The target is a putative acyltransferase from Cyanobacteriota.

Target sequence: MPDVIIRIAQIPTEFPAIAAIRKTVFQEEQAVDPLLEFDGKDETSDHLIAYLNHQAVGTARIRYLDQQTAKIERLAVLSVARGQGIGRKMMEKALEVVASYNISEVIIHAQVYIKPLYQTLEFIEVGDIFIEAGIPHIEMRKKLK

Starting binder sequence: MVTEEDMRRALRLPEEEAKAFFRRDAYALVRIIIQIESLGSEPDPELREPLEEVKRDARALLRVAVRHGKLSDSMERRLREALGL

A model of the two together, with the target as the first chain:
């Protein structure tokens, strides 16, 4: 069975691995503008890192918007590690982490085509559809106890 | 999502405009595929089937872009990789 470990990354030590994953997935594969992708908010955020068989293969960023609200964003999984549910496991870990910090609400900006998957994690759509990077998105929120 | 009609219209554009269209919209399709694959397998068929249909439709449109598009070598390579070619 593959060995999957998902945890809060140690910053700054593990940030080079995180940055490499994001460069590959967002900048190289998806042609995201580097200036939009690295937006200056990484130092004030928590980061998840996913290891598959001791290799860093995934990451997500948790941004704290205020004392009770967090946003999960920048979810990336390297192509060699896709199809194994690592992205979903990172979402589940992120929700567990922020709940432990007394966060009461979590925000994502979901591609509309992928909304059903986030609904299985009990996210509920809020507001209007907007276009980002040529794809319809909608804000979704999950309330935590 | 970019439709087949949108793709056919783009093939009639001047070369530079056609390149801009396929570059913008092809990467949108690639982003959709990557996000679905990154989040992983959904065990519930009712939720999994719609996501697989979205991937299938996106791949079909990308094949049109590769076959008929005026793409750069690097963009064609990325699209072929996304299609598993």

All structures and effects described here are computed predictions, and none has been measured.

## Candidate 1: positions 27 and 38

Binder helix 2 takes two edits, Y to W at position 27 and S to R at position 38. Y27 rests against target Q30 and A31, while S38 touches target V77 and shares a backbone hydrogen bond with G87.

Predicted affinity falls sharply, and the starting design remains the reference. The variant cannot be placed reliably on the target. Arginine may be too large for the serine's site, but either edit could be responsible.

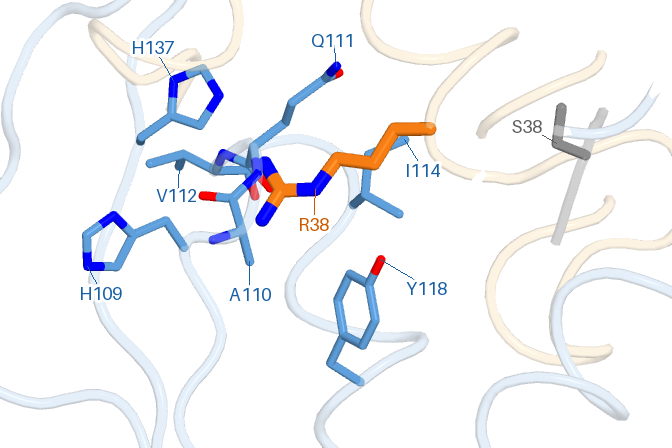
S to R at position 38, overlaid on the reference pose near target Q111, I114 and Y118, with the old side chain gray, the new one orange and target residues blue. Only one of the repeated predictions is pictured each time, with dashes for its possible hydrogen bonds; a bond that most other predictions lack is treated as absent in the text.

## Candidate 2: position 39

The edit is L to F at position 39, at the end of helix 2. The leucine lies among target L75, G87, L117 and Y118, with its backbone hydrogen-bonded to that of R88.

This candidate outperforms the start in silico and becomes the reference. F39 keeps those contacts and also reaches target M91 and I114, although binder Q35 loses its hydrogen bond to target Y118. The larger ring probably fills this mostly hydrophobic pocket more completely.

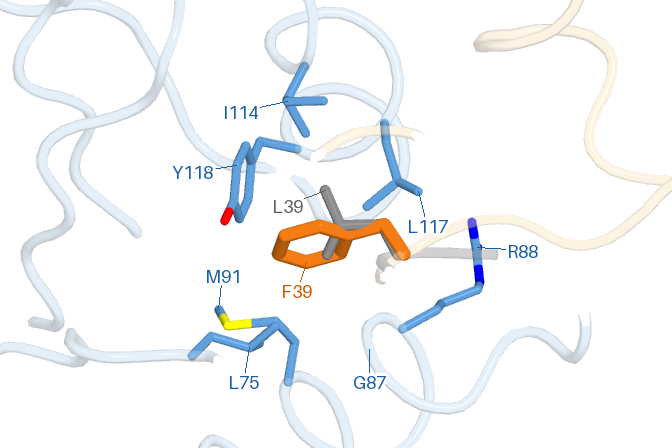
L to F at position 39, among target L75, M91, I114, L117 and Y118.

## Candidate 3: positions 35 and 41

Q to E at position 35 in helix 2 comes with S to Y at position 41 in the following loop. Q35 contacts target Q111 and I114, and S41 touches target Q84.

The result is a large fall in predicted affinity. E35 hydrogen-bonds to target Q111 and Y118, while Y41 finds no lasting partner. Burying a charge beside target I114 may cost more than the new bonds repay, though the edits are not tested separately.

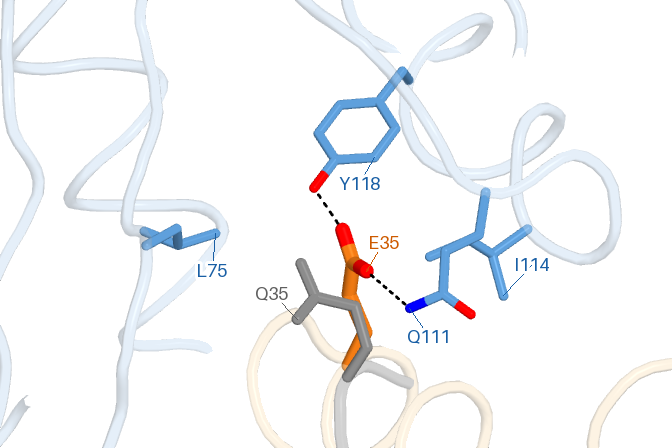
Q to E at position 35, with target L75, Q111, I114 and Y118.

## Candidate 4: position 78

In helix 4, R to Y at position 78 replaces an arginine that hydrogen-bonds to the backbone of target E28.

The variant underperforms the reference in silico. Y78 makes no consistent contact, and the binder shifts, separating its I32, Q35 and I36 from target I135, Q111 and I114, respectively. The long arginine may act as a tether that helps keep helix 2 seated.

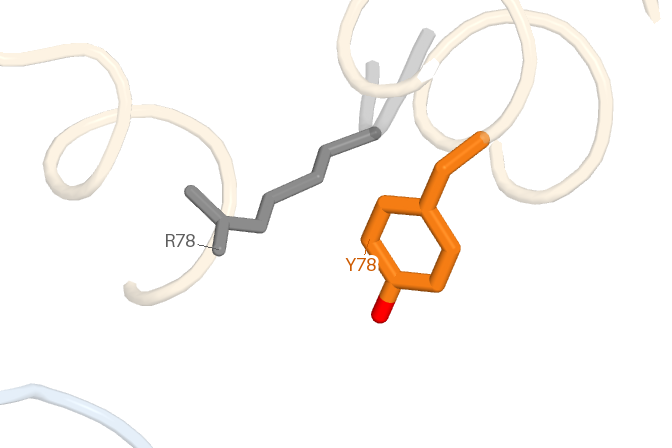
R to Y at position 78, with the reference overlaid on the new pose and no target residue near enough to show.

## Candidate 5: position 34

Binder I34, in helix 2, sits against target E29, Q30 and R82. The edit is I to M at position 34.

Predicted affinity falls steeply. Methionine retains target E29 and R82 but loses Q30, and binder S38 gains a hydrogen bond to target R82. These modest changes hardly explain so large an effect. Possibly the branched isoleucine provides a firm fit that flexible methionine cannot.

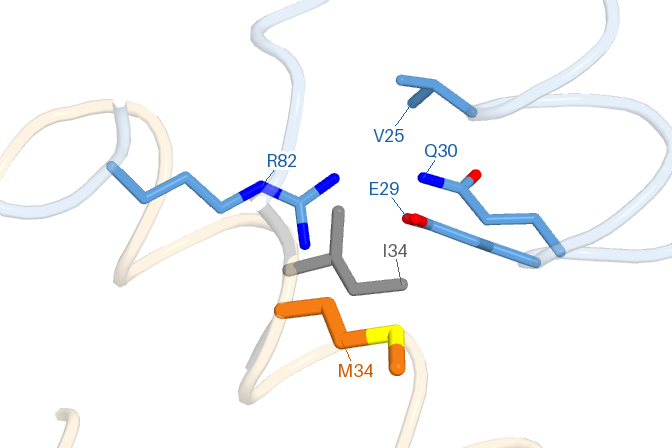
I to M at position 34, beside target V25, E29, Q30 and R82.

## Candidate 6: position 41

S to H at position 41 changes the loop serine that touches target Q84.

Predicted affinity is essentially unchanged, so the reference keeps its serine. H41 only grazes target G83, and binder F39 trades its backbone hydrogen bond to target R88 for a packing contact. The histidine ring seems to find little to engage.

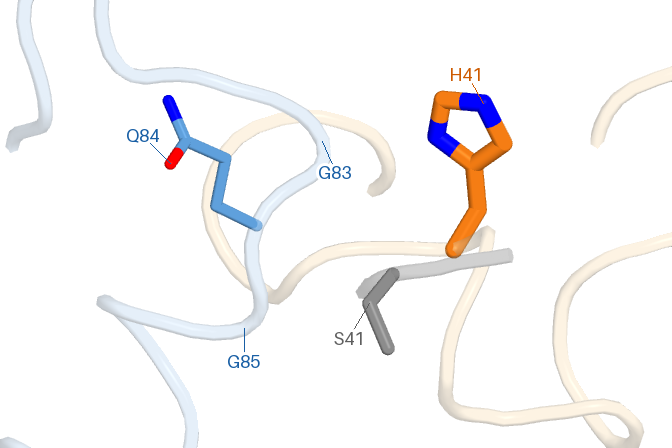
S to H at position 41, near target G83, Q84 and G85.

## Candidate 7: position 42

In the same loop, E to P at position 42 replaces a glutamate that only brushes target G83 in the reference, though it forms a salt bridge with target R88 in the starting design.

In silico, the candidate underperforms. P42 meets target T120 and the binder shifts, with F39 losing target L75 and I32 losing target I135. Proline may force an unsuitable loop shape, and losing the negative charge could also matter.

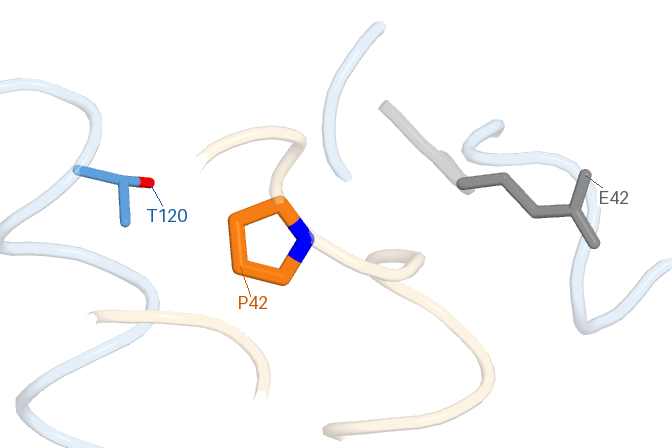
E to P at position 42 near target T120, with the reference overlaid on the new pose.

## Candidate 8: positions 41 and 50

This candidate combines S to P at position 41 in the loop with P to L at position 50 in helix 3. S41 contacts target Q84, and P50 lightly touches target Y113.

Predicted affinity rises, and both edits join F39 in the reference. The new residues make only faint contact, P41 with target G83 and L50 with target Y113. The benefit may lie within the binder, since proline can stiffen a loop and leucine suits a helix better than proline does. Neither edit can be credited alone.

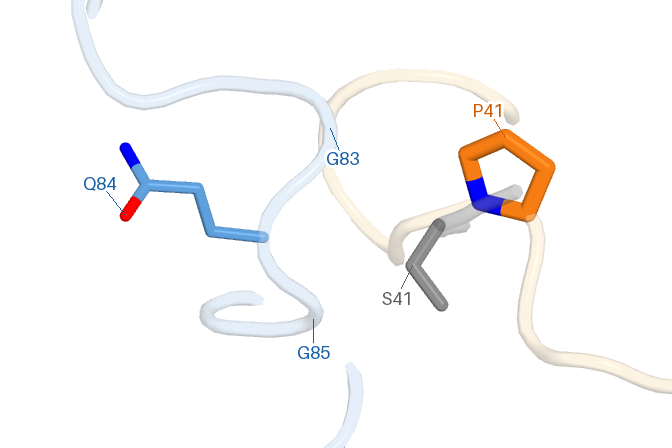
S to P at position 41, alongside target G83, Q84 and G85.

## Candidate 9: position 38

S to N at position 38 alters the helix 2 serine that lies against target V77 and bonds, backbone to backbone, with G87.

It underperforms the reference by a wide margin in silico. N38 keeps both contacts and adds a hydrogen bond to target R82, but neighboring F39 loses its backbone bond to target R88. The site probably has room only for a small side chain, which would also fit the arginine result in candidate 1.

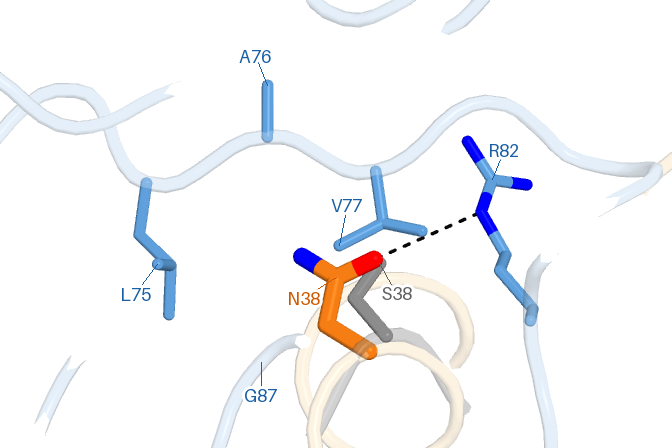
S to N at position 38, surrounded by target L75, A76, V77, R82 and G87.

## Candidate 10: position 30

The edit is V to L at position 30, where the helix 2 valine skims target E29 and Q30.

Predicted affinity holds level, and valine stays. Leucine touches the same residues just as lightly, suggesting that extra bulk adds little at this edge of the interface.

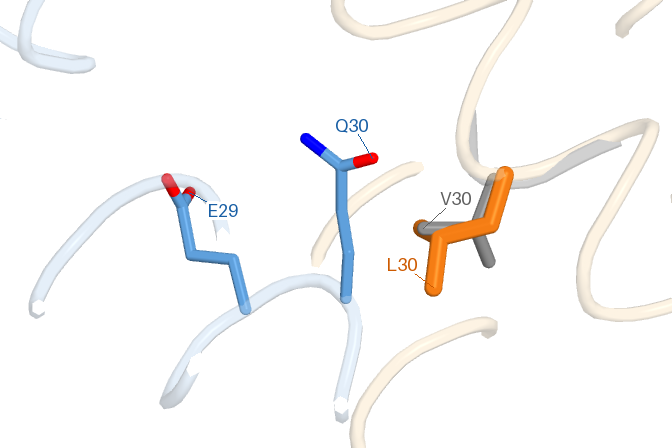
V to L at position 30, next to target E29 and Q30.

## Candidate 11: position 30 again

V to A at position 30 shortens the same valine, with its light contact to target E29 and Q30.

Here predicted affinity falls. A30 has no persistent target contact, and binder Y27 and R78 lose target I135 and A31, respectively. Since leucine is tolerated, the position seems to need a minimum of hydrophobic bulk, perhaps to support neighboring side chains.

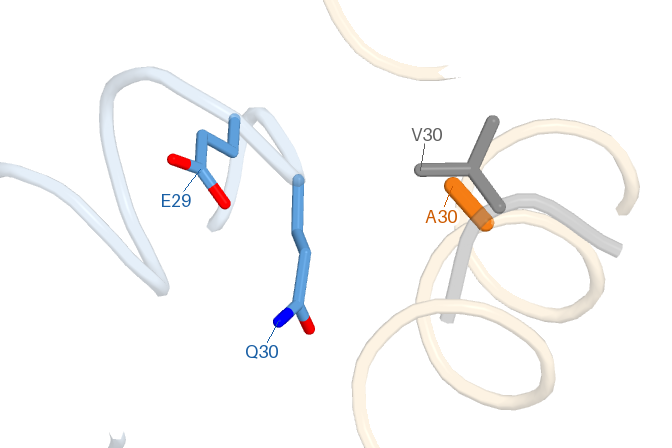
V to A at position 30, next to target E29 and Q30.

## Candidate 12: position 41

P to H at position 41 replaces the loop proline, which just reaches target G83.

The candidate ties with the reference in silico, and proline is retained. H41 has no stable partner. Binder G40 gains a backbone hydrogen bond to target R88, while F39 loses target G87 and M91. Histidine has now roughly matched both serine and proline, hinting that L50 may matter more in candidate 8.

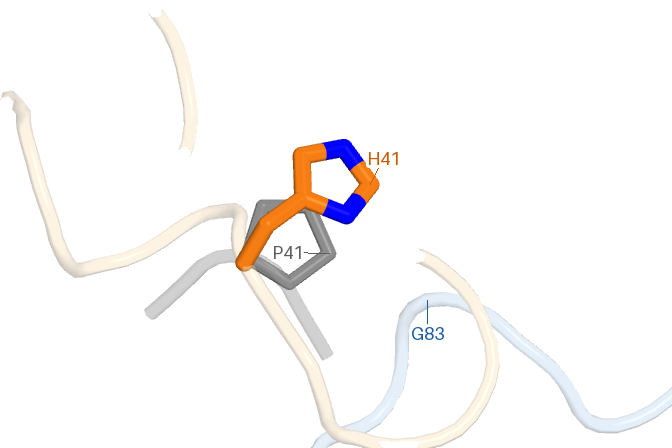
P to H at position 41, near target G83.

## Candidate 13: positions 36 and 39

Helix 2 receives I to P at position 36 and F to M at position 39. I36 leans on target I114, and F39 nestles among target G87, R88, M91, L117 and L121.

Predicted affinity falls heavily, and no dependable binding pose emerges. Proline probably disrupts the main binding helix, although removing the aromatic ring may contribute too.

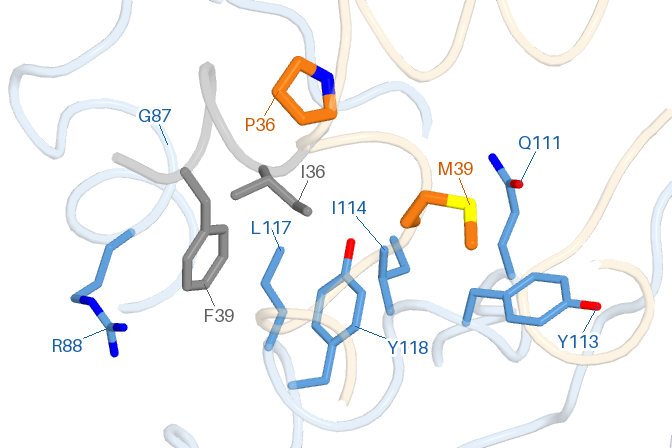
I to P at position 36 and F to M at position 39, overlaid on the reference pose near target R88, I114, L117 and Y118.

## Candidate 14: position 27

Y to I at position 27 exchanges a helix 2 tyrosine that contacts target Q30 and I135.

The variant outperforms the reference in silico and takes its place. I27 settles against target A31. Binder R31 now hydrogen-bonds to the backbone of target Q30, and F39 regains target L75 and Y118 while giving up L121 and the backbone bond to R88. The more compact side chain may let the whole helix seat better.

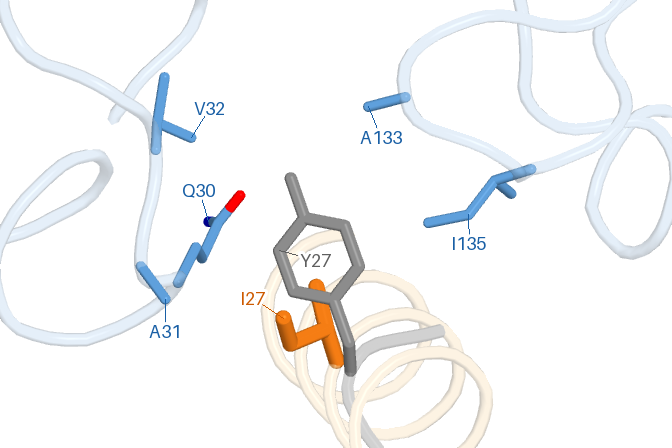
Y to I at position 27, with target Q30, A31, V32, A133 and I135.

## Candidate 15: positions 24 and 50

R to G at position 24 in helix 2 is paired with L to I at position 50 in helix 3. R24 touches target G134, and L50 rests on target Y113.

A steep fall in predicted affinity follows. Neither new residue holds a target contact, and binder A28 and I32 both lose target Q111. Glycine may loosen helix 2, and isoleucine may be the wrong shape to reach target Y113, but their shares cannot be separated.

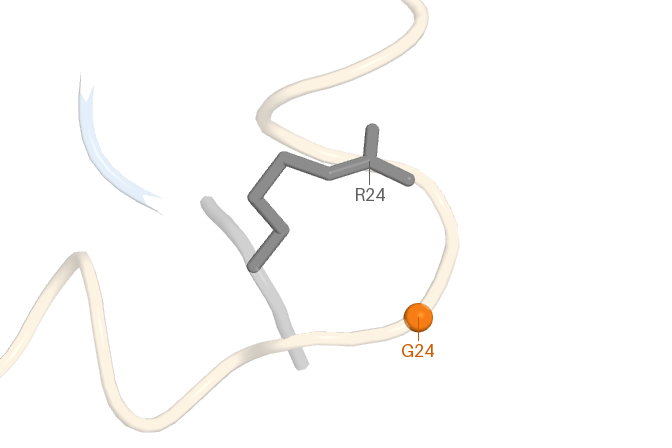
R to G at position 24, with the reference overlaid on the new pose and no target residue within drawing range.

## Candidate 16: positions 27 and 32

The edits, both in helix 2, are I to V at position 27 and I to M at position 32. I27 contacts target A31, and I32 lies against target Q111 and Y113.

Predicted affinity barely moves, and neither edit is kept. V27 only brushes target Q30, A31 and I135, while M32 preserves the old contacts and adds target I114. Both edits may be neutral, or their effects may cancel.

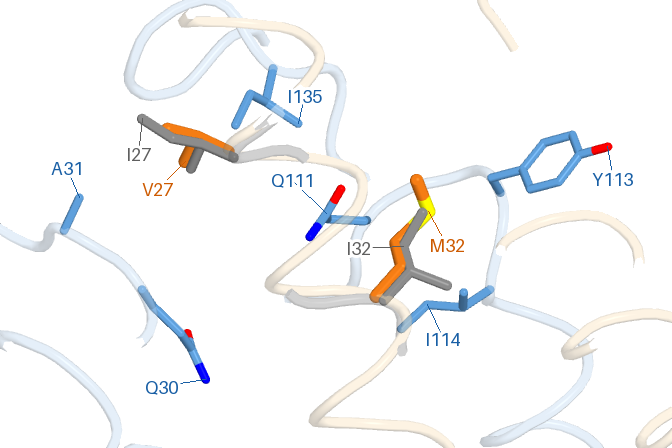
I to V at position 27 and I to M at position 32, with target Q30, A31, Q111, Y113 and I114.

## Candidate 17: position 24

R to L at position 24 replaces the helix 2 arginine beside target G134.

In silico the candidate is on a par with the reference, which stands. L24 touches target G134 and I135, while binder L50, E53 and V54 lose target Y113. The positive charge appears dispensable when another helix-friendly residue takes its place.

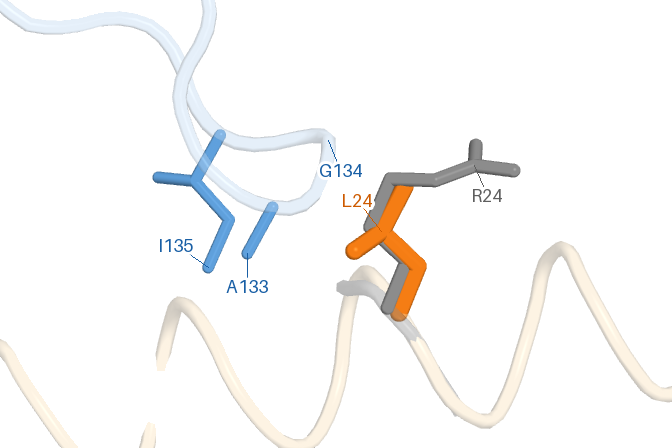
R to L at position 24, beside target A133, G134 and I135.

## The resulting design

Candidate 14 is the best overall, with a confidently modelled interface and predicted affinity far above the start. It carries Y to I at position 27, L to F at position 39, S to P at position 41 and P to L at position 50.

Its sequence is: MVTEEDMRRALRLPEEEAKAFFRRDAIALVRIIIQIESFGPEPDPELRELLEEVKRDARALLRVAVRHGKLSDSMERRLREALGL

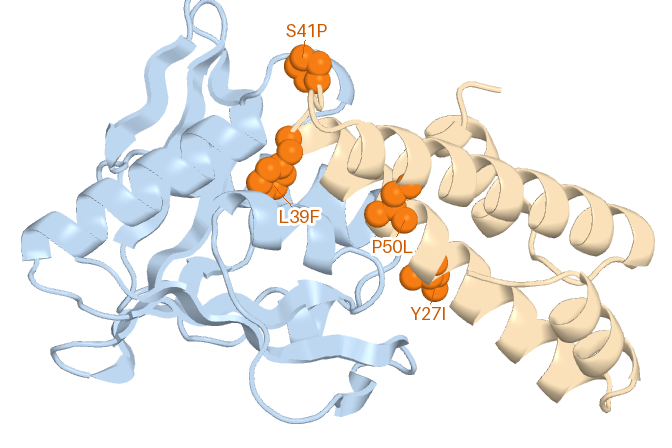
The whole final complex, with the target pale blue, the binder pale orange and side chains that differ from the start as orange spheres.

## What the predictions favor

Binder helix 2 carries most of the modelled interface. The predictions favor phenylalanine over leucine at position 39, in the pocket lined by target L75, M91, L117 and Y118. They also favor a small serine at 38, isoleucine at 34, a compact hydrophobic residue at 27 and at least valine's bulk at 30. Neutral Q35 is the safer choice beside target I114 and Y118, though that evidence comes from a paired edit. The backbones of binder E37, S38 and G40 hydrogen-bond to the target stretch from G83 to G87, and this close approach probably explains the limited room at position 38.

Outside that helix, the predictions support keeping binder R78 for the backbone of target E28, binder E42 near target R88 and, less certainly, binder L50 against target Y113. Position 41 tolerates serine, histidine or proline, and position 24 accepts arginine or leucine.

The edits to avoid are larger residues at 38, methionine at 34, alanine at 30, proline at 42 and tyrosine at 78. Proline or glycine within helix 2 is also suspect, though each appears only alongside another edit. An added hydrogen bond is a poor guide by itself, since several variants gain one while predicted affinity falls sharply. Close fit along an intact helix appears to count for more.